The target is an HPt domain-containing protein from Arthrobacter.

Target sequence: MSDRRISLSLVSVGTLRELSNQMGPDVCRQFVGNYMEMWDGRYSKLVSTLHMQDYPAALDVVLSIKISSHMAGADRLAKLAQHAEQLVHKQDQGGLVSMLESFRKCGEDTLHQLEQALPNV

Starting minibinder sequence: MMEKILDLGEEIKKAIENIEKMSLEEAKKKLKKIFLKHTKLGKEMEENGGSTEEFIEFYRVFILFEEFQKMVKKKDEKN

Structure prediction before any mutation:
Amino acid sequence: MSDRRISLSLVSVGTLRELSNQMGPDVCRQFVGNYMEMWDGRYSKLVSTLHMQDYPAALDVVLSIKISSHMAGADRLAKLAQHAEQLVHKQDQGGLVSMLESFRKCGEDTLHQLEQALPNV
Amino acid sequence: MMEKILDLGEEIKKAIENIEKMSLEEAKKKLKKIFLKHTKLGKEMEENGGSTEEFIEFYRVFILFEEFQKMVKKKDEKN
């Protein structure tokens, strides 16, 4: 119930459960833990590359977010990254800057859901 | 880096082609090994920097991994 205040599912519990069943819970926890540890760096790099209008570097960060989020079952964050990828190709600075709060909120909520899921993997 | 990514992609394609000849235990072990290799490559790209083409191919290889993962799951469900 508490997880529902996020408008759509941020993390696919099925993806994480399947990963744990196939790889073992220790591997799954290590993978998810690494994902959570890297988020602040990824978000900070996104902010800095967009501030500098360095679109080649921003594209790399957005792709990193999209791929890692897909792997972790963080579907909402992966979709945000996919949208940002399109905006980077258009060099839509205003659109990209306007997405930063969404990335921040979604990332924080995603990490919260991942942290709550870890004991049950 | 691109060579390592492409090599992993080929490893997955071969695993997909051979899954009917694998025991369930062999398939599960292969799936885990591939996942760990992919994760290690991802960490390496984050640390050393990867080109856009490398990130795109890295993602394509993960899609192949997901295909193999589904096949192993289906094989497991038959047992």

All structures and binding effects described here are model predictions, and none has been measured in an experiment.

Q: What is the predicted binding consequence of making E46G and Q69R in the starting binder?

A: None. Binder E46, on helix 2, forms a salt bridge with target R42, hydrogen-bonds to target S64 and rests against target M38, and glycine gives up nearly all of this. On helix 3, R69 keeps the glutamine's hydrogen bond to target Q22 and adds a salt bridge with target E18. The loss and gain may cancel, though neither change is tested alone. The starting design remains the current lead.

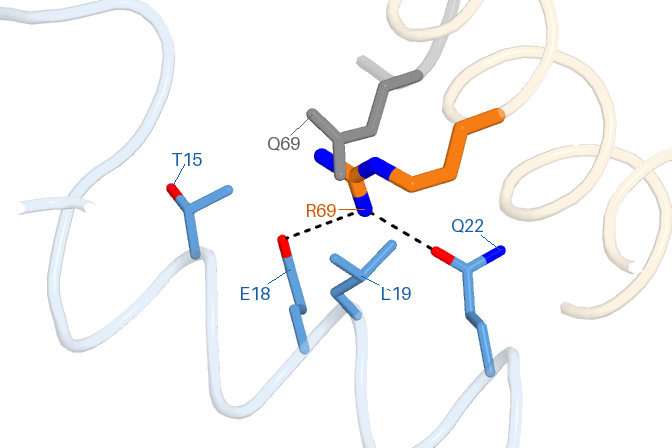
Q69R is shown with the old side chain in gray, the new one in orange, and target T15, E18, L19 and Q22 in blue. Each close-up shows one of several predicted models, with close polar atoms joined by dashes; the description keeps to bonds found in a majority of the models.

Q: Is G50A predicted to strengthen or weaken the complex with the target?

A: Weaken it. Binder G50 lies in the loop between helices 2 and 3, just grazing target D60. The alanine variant cannot be placed reliably on the target, perhaps because the loop needs glycine's small size or backbone freedom. The glycine stays.

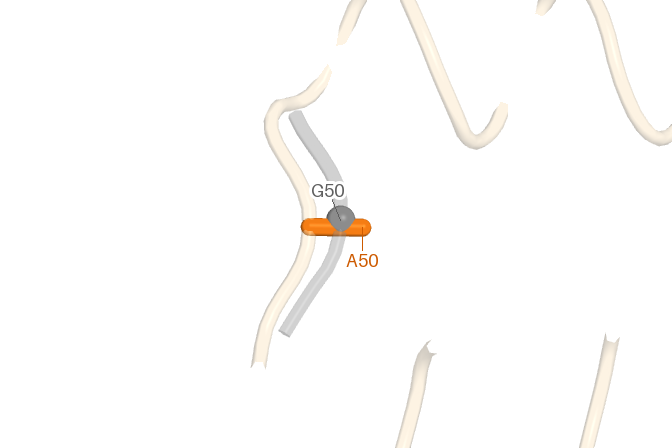
The G50A site has no target residue near enough to draw.

Q: Does N79S weaken or strengthen modelled binding?

A: Neither; it's steady. The binder's last residue makes no lasting contact with the target as either asparagine or serine, and the change is not kept.

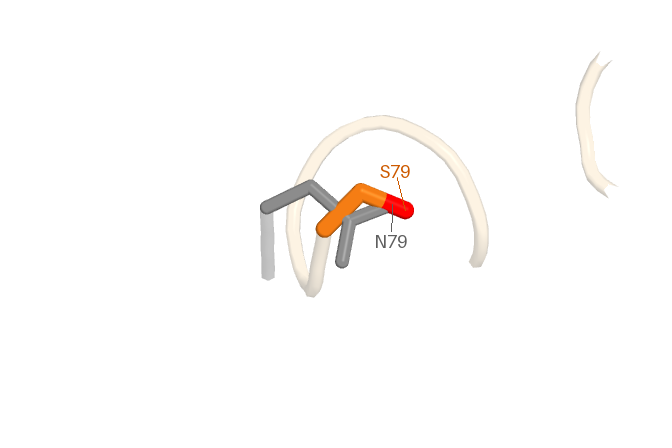
N79S is shown with no target residue in drawing range.

Q: Which word describes the computed effect of L31Y on binding?

A: Decline. Binder L31, on helix 2, nestles against target Q22 and M23. With tyrosine, no dependable model of the complex emerges. A large ring with a polar tip may be a poor fit for this spot, and leucine is retained.

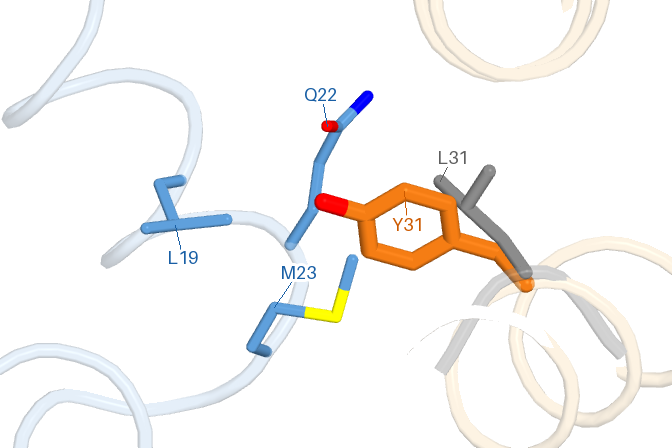
L31Y is laid onto the earlier design's pose beside target L19, Q22 and M23.

Q: Does F35I strengthen or weaken the predicted complex?

A: Weakens it. From binder helix 2, F35 spreads over a hydrophobic patch formed by target L19, M23, V27 and F31. Isoleucine leaves the binding arrangement uncertain. It is also hydrophobic, so the ring's reach and flat shape probably matter. The current lead keeps F35.

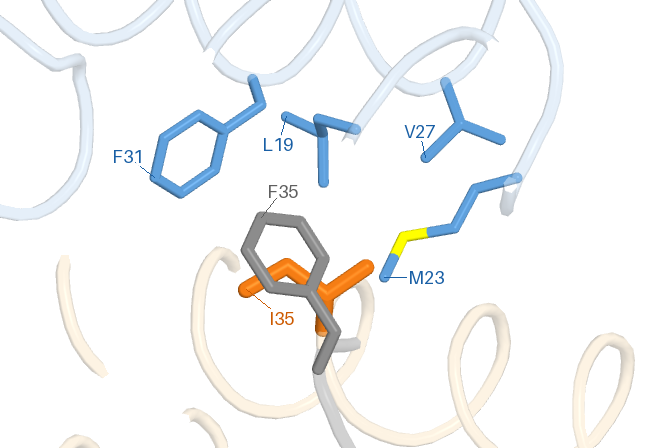
F35I appears with target L19, M23, V27 and F31.

Q: Is L31M expected to weaken or strengthen binding to the target?

A: Weaken it. Leucine sits against target Q22 and M23, whereas the methionine variant has no well-defined placement and is dropped. Since both a flexible chain and an aromatic ring fare worse here, the site seems to prefer leucine's compact, branched shape.

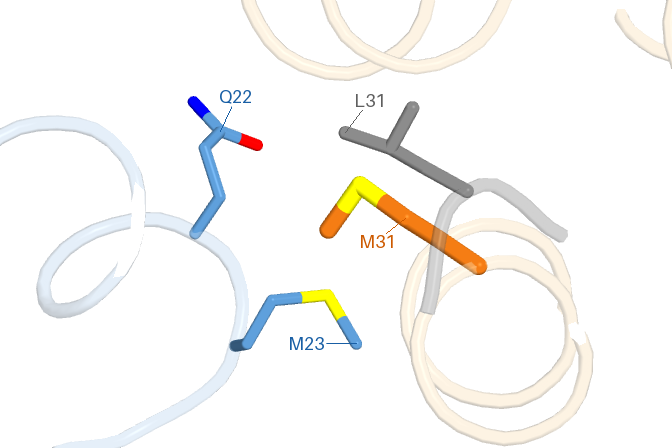
L31M is drawn next to target Q22 and M23.

Q: What do Y59D and D76E together do to predicted binding?

A: Improvement, and a large one. On binder helix 3, Y59 leans on target I67 and H70. D59 instead touches target L63 and forms a salt bridge with target K66, although it also comes near the negative charge of target E85. Binder D76 has no steady partner, and E76 only approaches the like-charged target E18.

Elsewhere, binder F35 reaches target M71, binder T52 hydrogen-bonds to the backbone of target P56, and binder I56 meets target L59. Some contacts go, including the hydrogen bond from binder E66 to target H70. The new salt bridge is a plausible source of the gain, but this step does not separate the two changes. Both enter the current lead.

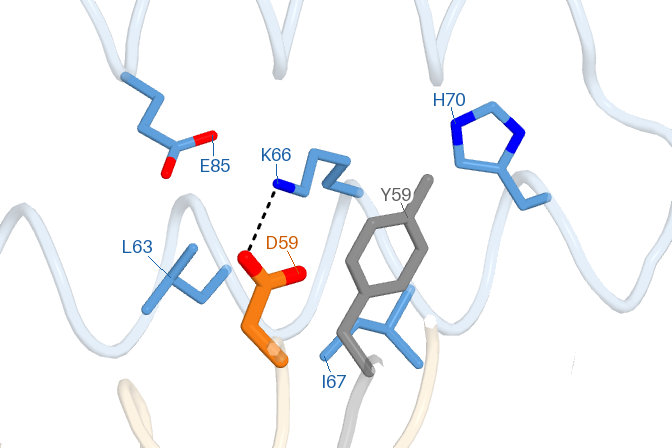
Y59D is shown among target L63, K66, I67, H70 and E85.

Q: Do K28R and K43N strengthen or weaken the modelled complex?

A: They strengthen it. Both sit on binder helix 2. K28 has no consistent contact, while arginine, with its long reach and several hydrogen-bond donors, engages the backbone of target N21. Binder position 43 only skims target N34 as lysine, and target N34 and M38 as asparagine. Binder K73 also regains a salt bridge with target E18, and binder E76 no longer sits close to that residue. The added hydrogen bond and better charge pairing may both help, and the two changes are carried forward together.

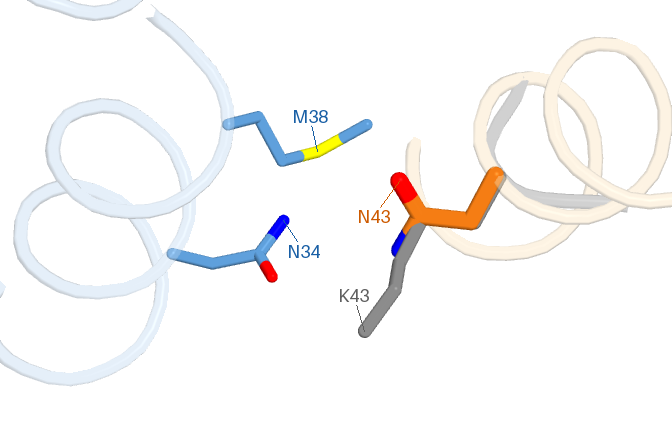
K43N appears beside target N34 and M38.

Q: Does F55M weaken or strengthen computed binding?

A: Weakens it greatly. Binder F55, on helix 3, rests on target D60. With methionine the binder shifts, and M55 lies against target R42 and K45. New contacts form, such as binder L36 with target V27, but binder R28 and K32 lose their hydrogen bonds to the target backbone, and binder F35 leaves target M71. The rigid ring may help set the whole binder's position, and it stays.

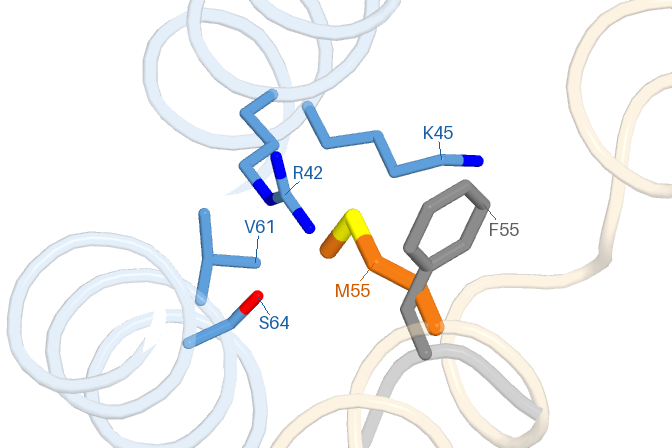
F55M is shown with target R42, K45, V61 and S64, with the old binder laid onto the new pose.

Q: What verdict sums up the predicted binding effect of G50Y with Q69N?

A: Decline, a steep one. In the current lead, loop residue G50 brushes target D60 and Q69 hydrogen-bonds to target Q22. The variant's placement is too uncertain to read contacts from. Trouble with tyrosine would fit the earlier alanine result, but the shorter asparagine might also fall short of its partner. Neither change is kept.

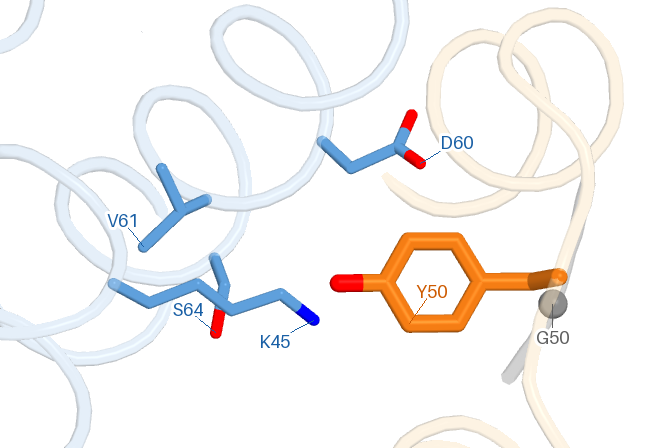
G50Y is overlaid on the earlier design's pose with target K45, D60, V61 and S64.

Q: Are R28F and F65Y expected to strengthen or weaken the complex?

A: Weaken it, by a wide margin. Binder R28 hydrogen-bonds to the backbone of target N21, which a phenylalanine side chain cannot do. Binder F65, on helix 3, lightly touches target M71, and tyrosine adds a hydroxyl that may lack a partner there. The variant yields no trustworthy complex, so either change or both could be responsible. Both are discarded.

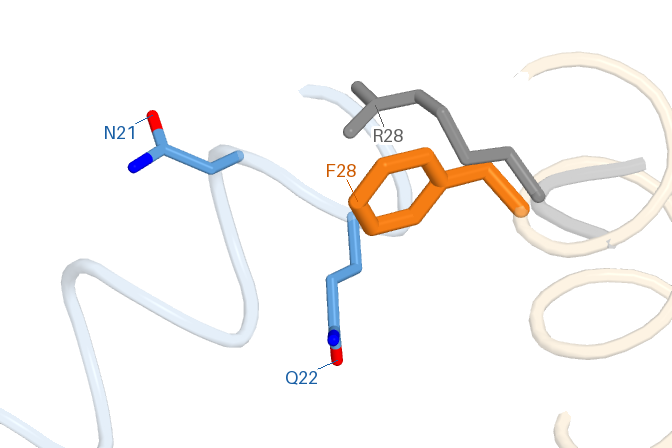
R28F is placed on the earlier design's pose near target N21 and Q22.

Q: Do H38F and D59Y weaken or strengthen predicted binding?

A: They weaken it sharply. On binder helix 2, H38 contacts target M71, and F38 extends to target I67 as well. The restored binder Y59 lies against target K66 and I67, but offers the lysine a hydrogen bond in place of a salt bridge. Binder I56 also loses hold of target L59. This supports the idea that a negative charge suits binder position 59, although H38F could share the blame. The current lead is unchanged.

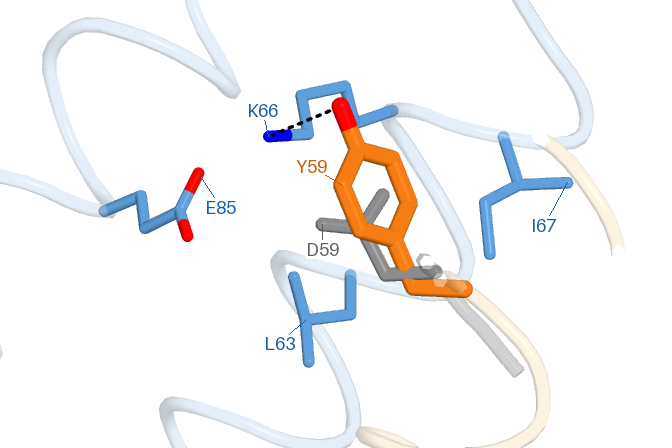
D59Y is drawn with target L63, K66, I67 and E85.

Q: What is the modelled binding consequence of F58H?

A: Improvement, and a substantial one. Binder F58, on helix 3, presses against target I67, while the smaller, more polar histidine hardly reaches it. Binder D59 now contacts that isoleucine, and binder E46 moves its packing from target M38 to target S64. Histidine may let its neighbors settle more comfortably, but the contacts do not account for so large a gain. F58H joins the current lead.

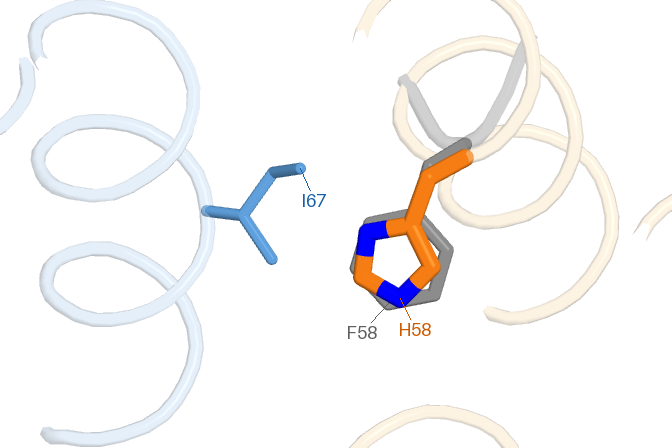
F58H is shown beside target I67.

Q: Do N18D and N79S strengthen or weaken the computed complex?

A: They do neither. Binder position 18 is on helix 1 and position 79 is at the chain's end. Neither engages the target steadily before or after, and the changes are left out.

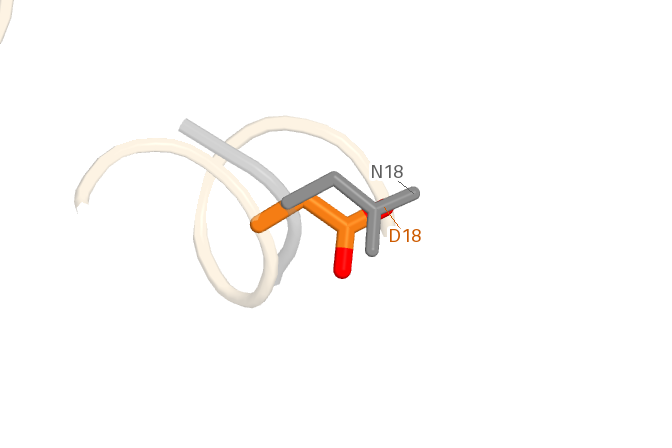
N18D appears with no target residue close enough to include.

Q: Are D7N and K78R predicted to weaken or strengthen binding?

A: Neither; it stays about level. D7N removes a charge from binder helix 1, and K78R preserves one at the end of helix 3. Old and new side chains alike lack a regular target partner, which probably explains the indifference. The current lead stands.

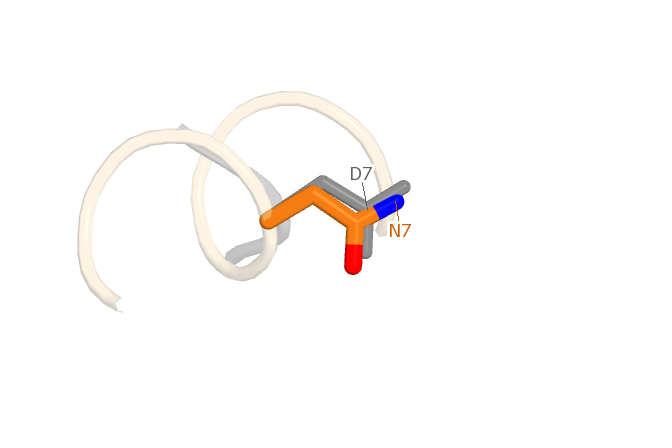
D7N is pictured without target residues, as none is near enough.

Q: What verdict describes the expected binding effect of R60K with K70Q?

A: None. Both are on binder helix 3, which supplies much of the interface, yet neither position holds a stable target contact in either version. These changes are not adopted.

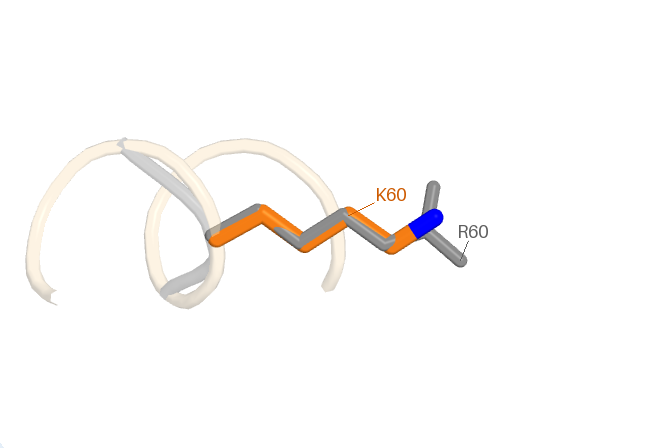
R60K is shown with no target residue within drawing distance.

Q: Which design comes out best overall?

A: The one carrying K28R, K43N, F58H, Y59D and D76E. It is predicted to bind far better than the starting design, and its interface is modelled with confidence.

Final sequence: MMEKILDLGEEIKKAIENIEKMSLEEARKKLKKIFLKHTKLGNEMEENGGSTEEFIEHDRVFILFEEFQKMVKKKEEKN

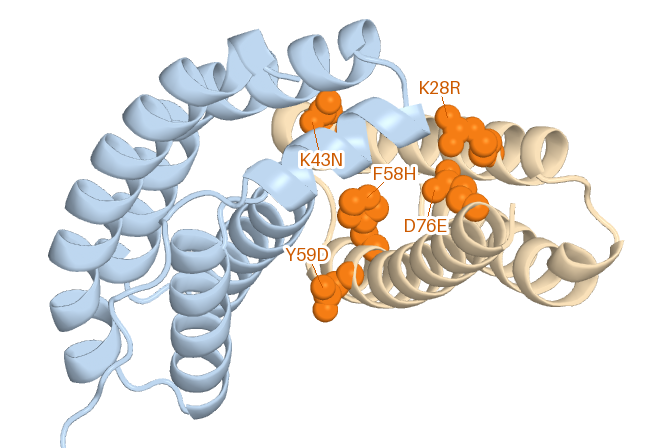
The whole final complex shows the target in pale blue and the binder in pale orange, with side chains that differ from the start as orange spheres.

Q: What does this target want from a binder?

A: The predictions favor a closely fitted hydrophobic center. On binder helix 2, that means a branched L31 against target Q22 and M23, and an aromatic F35 across target L19, M23, V27, F31 and M71. On helix 3, it means the ring of F55 against target D60. Binder F62 covers target I67, H70 and M71, though no step tests it.

Around this center, they favor matched polar groups. Binder D59 pairs with target K66, and binder R28 donates a hydrogen bond to the backbone of target N21, though the evidence for both comes from paired changes. Histidine at binder position 58 beats phenylalanine on its own. Binder K32, T52 and Q69 add hydrogen bonds, while binder E46 and K73 meet the opposite charges of target R42 and E18.

The predictions argue against enlarging binder G50, putting tyrosine or methionine at 31, or trading the rings at 35 and 55 for isoleucine and methionine, respectively. Giving up the acid at 59 or the arginine at 28 also looks risky. The changes tried on helix 1 and at binder positions 60, 70, 78 and 79, which make no steady target contact, offer no predicted gain.